Substitutions in a nanobody against a HicB-like antitoxin domain

The target is the HicB-like antitoxin of toxin-antitoxin system domain-containing protein from Oscillospiraceae.

Target, possibly a single domain: MKLVYPVIFTEDPAGGYMAYVPDLEINTQGEDLAEAIAMARDAMGLVGIDMEDDGKPFPAPSQHVDCPTGGIVSLVDVDLVAYRSS

Starting nanobody, numbered sequentially along the chain: QVQLQESGGGLEQAGDSLRLSCAASGLTGRYYVTGWFRQAPGKEREFVAYITSHGGTTYYTNSVKGRFTISRDNAKNTVYLQMNSLKPEDTAVYYCARSSPRNFAVDEEEYDYWGQGTQVTVSS

Structure prediction before any mutation:
Amino acid sequence: MKLVYPVIFTEDPAGGYMAYVPDLEINTQGEDLAEAIAMARDAMGLVGIDMEDDGKPFPAPSQHVDCPTGGIVSLVDVDLVAYRSS
Amino acid sequence: QVQLQESGGGLEQAGDSLRLSCAASGLTGRYYVTGWFRQAPGKEREFVAYITSHGGTTYYTNSVKGRFTISRDNAKNTVYLQMNSLKPEDTAVYYCARSSPRNFAVDEEEYDYWGQGTQVTVSS
Repeated sequence: MKLVYPVIFTEDPAGGYMAYVPDLEINTQGEDLAEAIAMARDAMGLVGIDMEDDGKPFPAPSQHVDCPTGGIVSLVDVDLVAYRSS
Repeated sequence: QVQLQESGGGLEQAGDSLRLSCAASGLTGRYYVTGWFRQAPGKEREFVAYITSHGGTTYYTNSVKGRFTISRDNAKNTVYLQMNSLKPEDTAVYYCARSSPRNFAVDEEEYDYWGQGTQVTVSS
């Protein structure tokens, strides 16, 4: 099972990035953008296998998300089969 | 109902090492985040580190990177914080906490369950 969702990245005034996955309601962070992307992918994997184990359906990825001024939206993917093996 | 109990706190000298334990009971799910927070006298409680229950992904606050290591033993339902190269600034009550998988934030408001805390004191 491969997941793809839009993720909203916003710079924290105190430094680093916050990451929000609206379709899964995931909040995470990184010291820089690269770490925030990696942490978002990891969180999507963990939430994804939790949902699979509970038999919950995955929401369709949003086609449009409201991005705060100065924010970045990017699609992030995760392979749940690979994530379980990690 | 998750219950968390910290142990291993004590009095240490600067440069020493100490390992804290967070034992969990009453678990109902297998996927969660366990974090350590600390509160120094007169300060707000601050994030130290967390670890995910699957994959073992860790995240640390900058002031402890390279000195502290968070780890887990799922068979014992226990999370550890190995604190090396202790400094007087590490003096605090250390709390472990647990959050659902949907909240990997470093904000204490995202954590649903908390232990009672263990005192760590580091003298110069």

All structures and effects on binding described here are computed, and none is measured experimentally.

The first variant changes arginine 30 to tyrosine in CDR1 of the binder and is predicted to diminish binding relative to the starting design, which serves as the reference. Arg30 has no stable contact with the target, yet the Tyr30 variant cannot be placed reliably. The contacts do not explain this result.

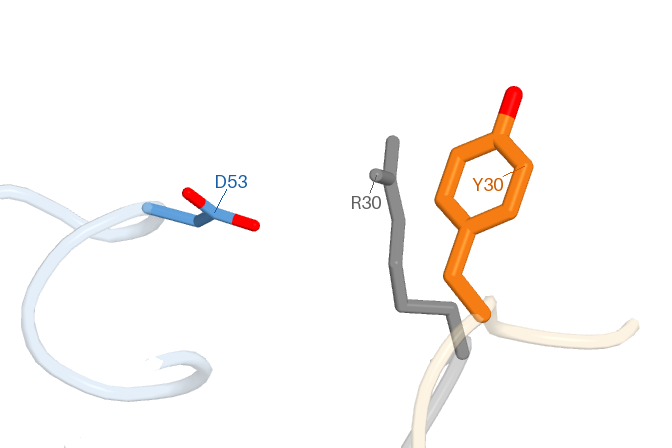
Arginine 30 to tyrosine with target Asp53, showing the old side chain in gray, the new one in orange and the target in blue. Dashes in these pictures mark polar contacts in a single prediction; a bond that most other predictions lack is treated as absent in the text.

Changing histidine 54 to glutamate in CDR2 is also predicted to diminish binding. His54 rests against target Ile49, Tyr83 and Arg84 and hydrogen-bonds to the backbone of the latter two. The variant yields no dependable model of the complex. Glutamate lacks a ring and cannot donate a hydrogen bond when charged, so it may suit neither role.

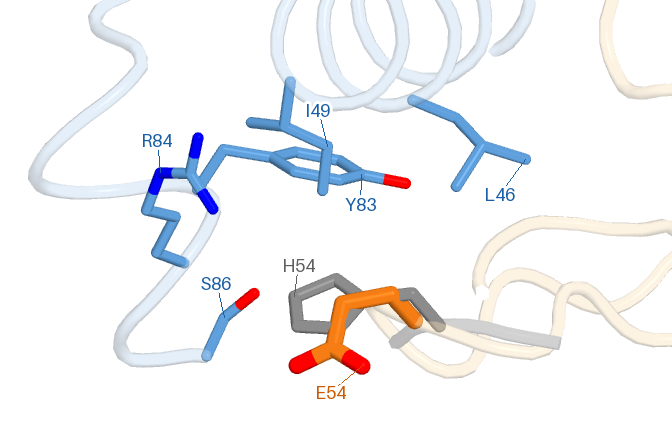
Histidine 54 to glutamate, with target Ile49, Tyr83 and Arg84.

Substitution of tyrosine 31 to phenylalanine in CDR1 is predicted to diminish binding sharply. Tyr31 lies along a target helix, touching Leu46, Ile49, Asp50 and Asp53 and forming a hydrogen bond with Asp53. With Phe31, the binder's position becomes uncertain. Only the hydroxyl is removed, which suggests that a polar partner for the aspartate is important.

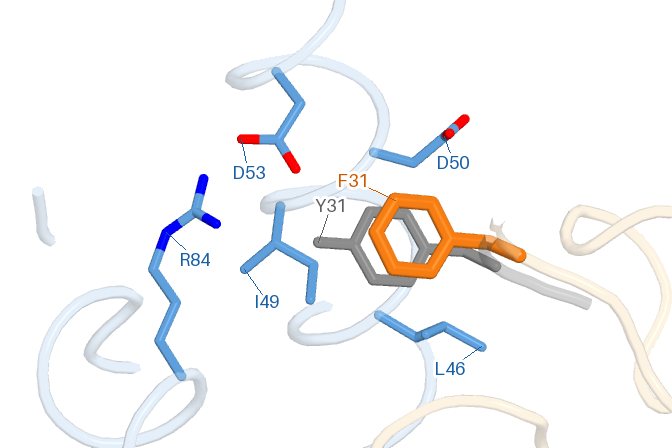
Tyrosine 31 to phenylalanine, with target Leu46, Ile49, Asp50 and Asp53.

For proline 101 to lysine in CDR3, the prediction is diminished binding. Pro101 sits against target Leu46, whereas the lysine variant has no well-defined placement. A compact, nonpolar ring probably suits the leucine better than a long, charged chain, and proline may also help hold the loop's shape.

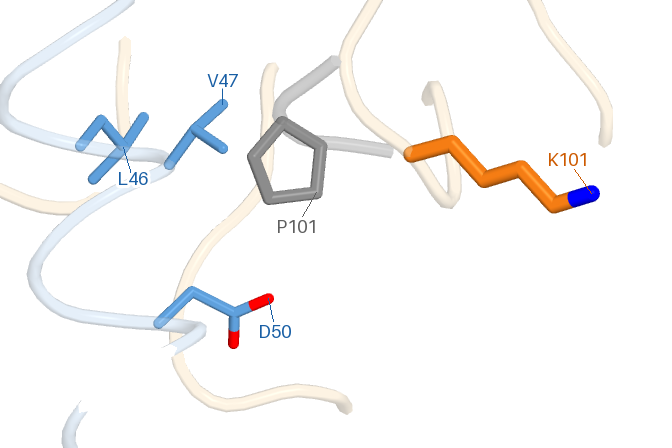
Proline 101 to lysine, overlaid on the earlier design's pose, with target Leu46, Val47 and Asp50.

Changing alanine 105 to isoleucine in CDR3 is predicted to boost binding. Alanine only grazes target Asn27 and Gln29, while isoleucine packs against Met18 and Asn27, plausibly covering strand surface that a methyl group cannot reach. Binder Arg30 also gains contact with target Asp53, although binder Tyr50 loses its hydrogen bond to target Gln29 and binder Val106 its packing there. This variant becomes the reference.

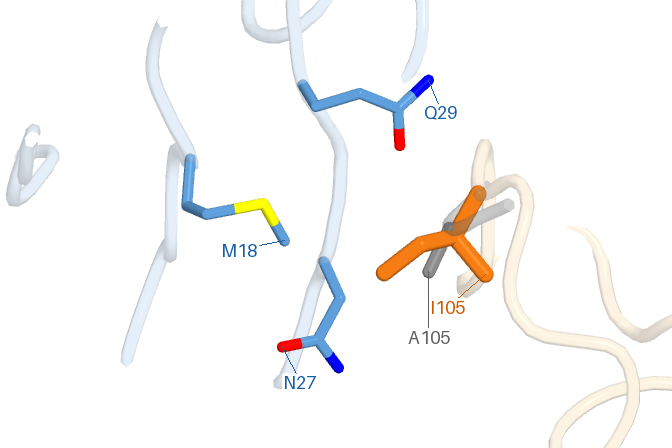
Alanine 105 to isoleucine, with target Met18, Asn27 and Gln29.

Histidine 54 to tyrosine in CDR2 leaves predicted binding essentially unchanged. Tyrosine preserves the packing against target Ile49, Tyr83 and Arg84 and the hydrogen bond to the Arg84 backbone, but not the one to Tyr83. Binder Tyr50 recovers its bond to target Gln29, while binder Tyr59 loses contact with target Met39. Another ring with a hydrogen-bond donor appears sufficient, but the reference keeps His54.

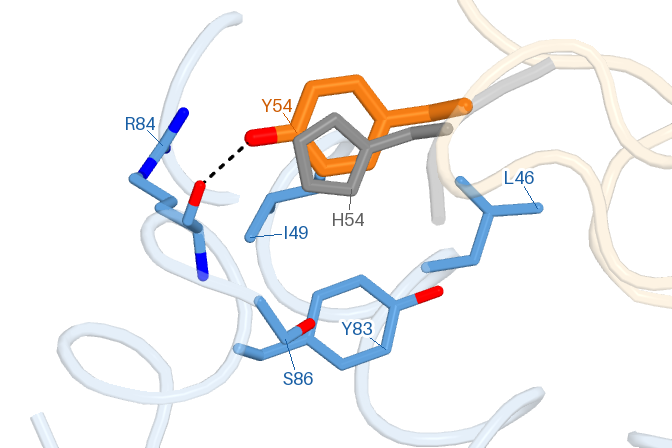
Histidine 54 to tyrosine, with target Ile49, Tyr83 and Arg84.

At the same position, histidine 54 to phenylalanine is predicted to diminish binding greatly. Phe54 touches the same three target residues and adds Leu46, but forms neither backbone hydrogen bond. Contacts shift elsewhere too, with binder Arg30 losing its salt bridge to target Asp54. Together with the glutamate and tyrosine results, this suggests that the site needs both ring packing and a donor.

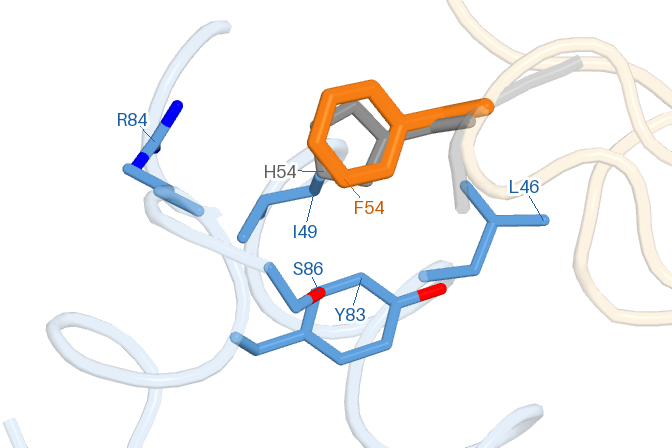
Histidine 54 to phenylalanine, with target Leu46, Ile49, Tyr83 and Arg84.

Phenylalanine 104 to leucine in CDR3 has no appreciable effect on predicted binding. Phe104 contacts target Thr28, Asp42, Ala43 and Leu46, spanning a strand and a helix, while leucine packs only against Ala43. Both hydrogen-bond through their backbone to target Asn27 and Thr28. These bonds and the remaining nonpolar contact may account for the tolerance. The reference retains phenylalanine.

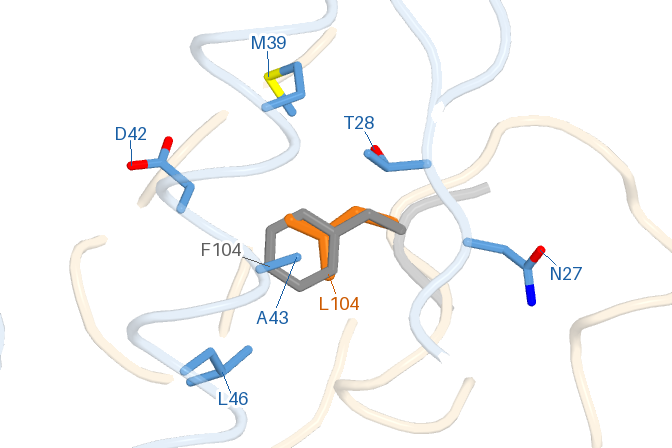
Phenylalanine 104 to leucine, with target Asn27, Thr28, Asp42, Ala43 and Leu46.

Predicted binding diminishes on changing isoleucine 105 to leucine in CDR3. The packing of Ile105 against target Met18 and Asn27 disappears, and leucine finds no consistent contact in its place. Because the two side chains are isomers, shape is the likely cause: isoleucine branches closer to the backbone, which may hold it against the target strands.

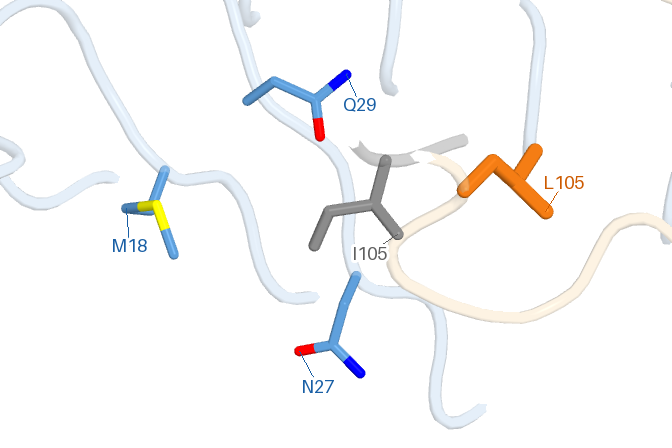
Isoleucine 105 to leucine, with target Met18, Asn27 and Gln29.

The variant with threonine 52 to serine in CDR2 is predicted to diminish binding substantially. Both residues make only marginal contact with target Leu46. Elsewhere, binder Phe104 loses contact with target Asp42 and binder Ile105 gains contact with target Gln29. These small shifts do not account for so large an effect, though the threonine methyl group may support the loop's conformation.

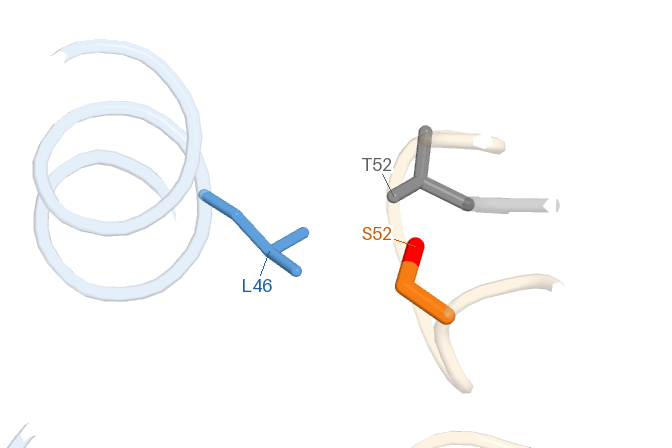
Threonine 52 to serine, with target Leu46.

Changing arginine 102 to serine in CDR3 is expected to diminish binding. Arg102 packs against target Glu25 and Val47, hydrogen-bonds to the Leu24 backbone and pairs its own backbone with that of Asn27. Serine merely brushes Glu25, Ile26 and Val47, and neighboring binder Asn103 loses its hydrogen bond to target Asn27. The long arginine side chain probably helps secure the loop along this strand.

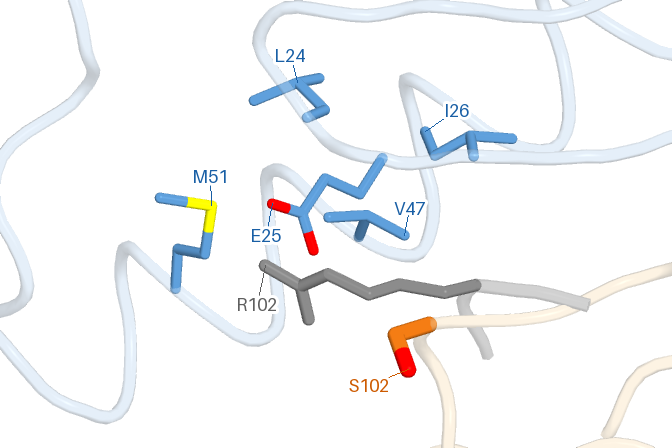
Arginine 102 to serine, with target Leu24, Glu25, Ile26 and Val47.

With valine 106 to isoleucine in CDR3, binding is predicted to diminish. Val106 makes little contact with target Gln29 in the reference, and Ile106 forms a backbone hydrogen bond to it. However, the adjacent binder Ile105 gives up target Met18 and touches Thr28 instead. The extra bulk may displace this neighbor at a cost that outweighs the new bond.

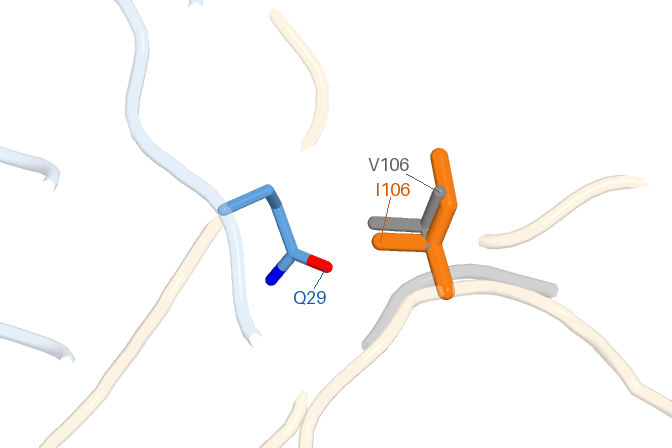
Valine 106 to isoleucine, with target Gln29.

Threonine 57 to valine in CDR2 is predicted to diminish binding severely. Thr57 packs against Met39 and Asp42 on a target helix and hydrogen-bonds to Asp42, whereas the variant cannot be positioned with confidence. Valine has nearly the same shape but carries a methyl in place of the hydroxyl, pointing to the bond with the aspartate as the important feature.

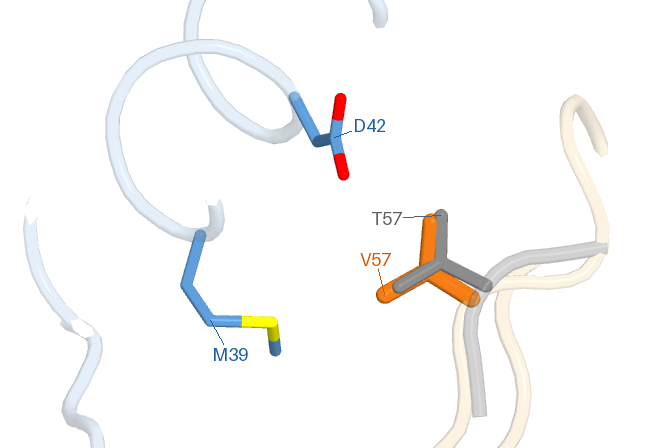
Threonine 57 to valine, with target Met39 and Asp42.

Changing glycine 55 to glutamate in CDR2 diminishes predicted binding. Glycine makes only slight contact with target Ser86. Glutamate reaches target Tyr83 but brings its negative charge close to Asp42, and binder Asn103 loses its hydrogen bond to target Asn27. Repulsion between the two carboxylates probably outweighs the added packing.

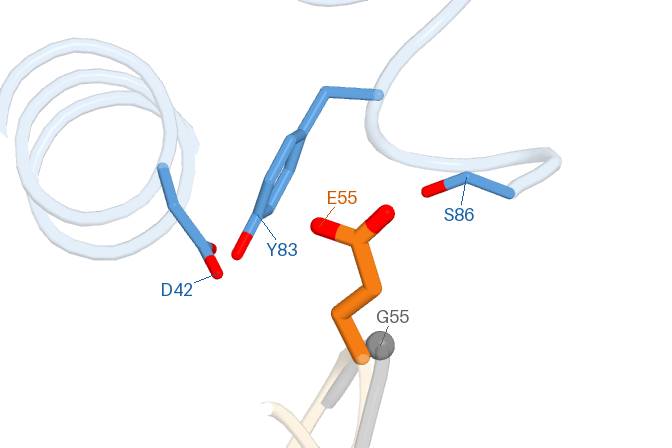
Glycine 55 to glutamate, with target Asp42, Tyr83 and Ser86.

For tyrosine 31 to arginine in CDR1, binding is likewise predicted to diminish. Arginine keeps the packing against target Leu46, Ile49 and Asp50 and replaces the hydrogen bond to Asp53 with a salt bridge. It also lies near target Arg84, where repulsion may offset that attraction. Tyrosine seems to fit better than either replacement because it offers the aspartate a donor without adding charge.

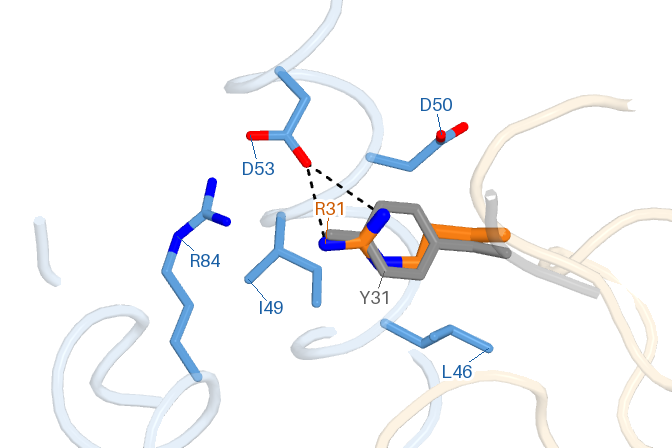
Tyrosine 31 to arginine, with target Leu46, Ile49, Asp50, Asp53 and Arg84.

Substitution of phenylalanine 104 to tryptophan in CDR3 is predicted to boost binding strongly. Tryptophan keeps the backbone hydrogen bonds to target Asn27 and Thr28 and the packing against Thr28, Asp42, Ala43 and Leu46, and it additionally reaches Met39. Since leucine and phenylalanine perform alike, the gain may depend on a ring large enough to fill the space out to this methionine. Binder Tyr31, His54 and Val106 also gain contacts, while binder Arg30 loses those with target Asp53 and Asp54, and binder Thr57 stops packing against target Asp42. This variant, carrying Trp104 and Ile105, becomes the reference.

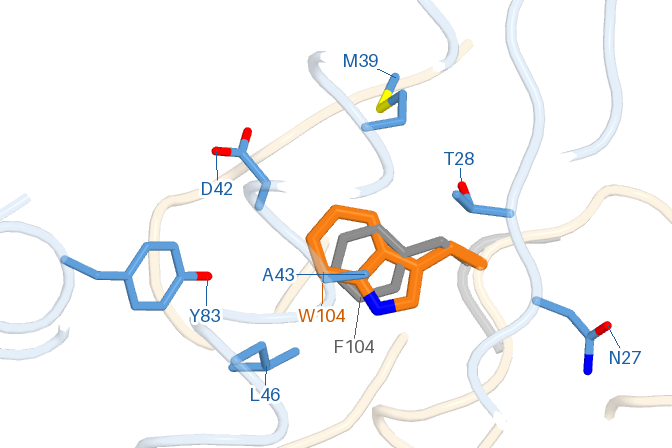
Phenylalanine 104 to tryptophan, with target Asn27, Thr28, Met39, Asp42, Ala43 and Leu46.

Changing glycine 55 to arginine in CDR2 is predicted to boost binding. Where glycine scarcely reaches target Ser86, arginine packs against Asp42, Tyr83 and Ser86, forming a salt bridge with Asp42 and a hydrogen bond with Ser86. A few contacts are lost elsewhere, including the backbone bond from binder Trp104 to target Thr28. Glutamate also reaches Tyr83 but has the opposite outcome, so charge complementarity with Asp42 is the likely advantage. The substitution is kept.

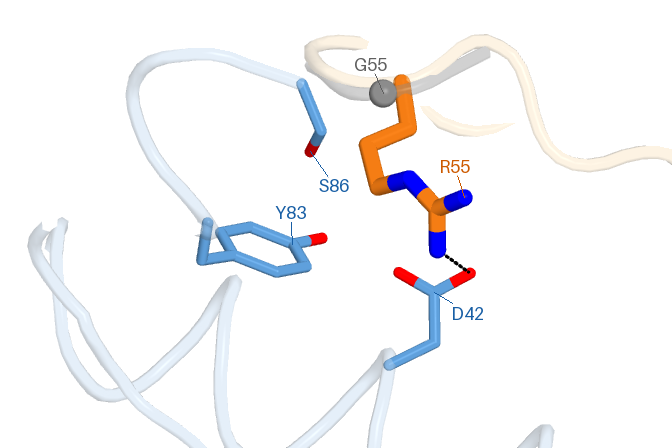
Glycine 55 to arginine, with target Asp42, Tyr83 and Ser86.

The best design overall combines alanine 105 to isoleucine, phenylalanine 104 to tryptophan and glycine 55 to arginine. It is predicted to bind much better than the starting design, and its interface is modelled with confidence.

Final nanobody: QVQLQESGGGLEQAGDSLRLSCAASGLTGRYYVTGWFRQAPGKEREFVAYITSHRGTTYYTNSVKGRFTISRDNAKNTVYLQMNSLKPEDTAVYYCARSSPRNWIVDEEEYDYWGQGTQVTVSS

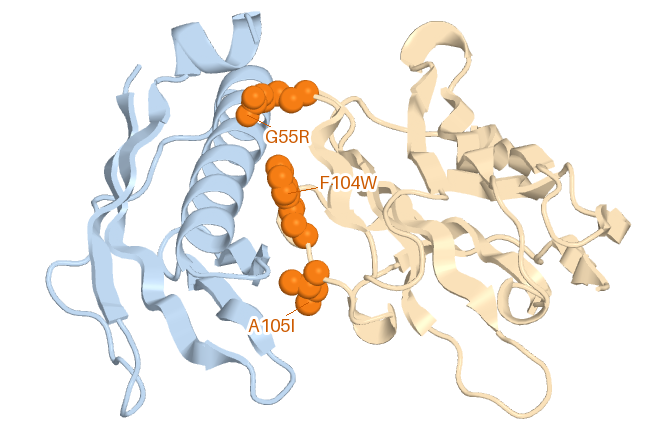
The final complex, with the target in pale blue, the binder in pale orange and the side chains that differ from the start as orange spheres.

For this target, the predictions favor a CDR3 that hydrogen-bonds along the strand around target Asn27 and places a large aromatic side chain, Trp104, against target Thr28, Met39, Asp42, Ala43 and Leu46. Around it, the preferred binder residues are compact Pro101 against target Leu46, long Arg102 reaching the target Leu24 backbone, and branched Ile105, which in the final model rests on target Asn27 and Thr28.

In the other loops, the predictions favor polar partners matched to the target. Binder Tyr31 and Thr57 supply hydroxyls to target Asp53 and Asp42, respectively, and binder Arg55 adds a positive charge beside Asp42. Binder position 54 suits a ring that can hydrogen-bond to the backbone at target Tyr83 or Arg84, as histidine and tyrosine do.

The predictions disfavor purely nonpolar replacements at binder positions 31, 54 and 57, glutamate at 54 or 55, and arginine at 31, close to target Arg84. They also disfavor tyrosine at binder position 30, lysine at 101 and serine at 102, as well as three seemingly conservative changes: serine at 52, leucine at 105 and isoleucine at 106.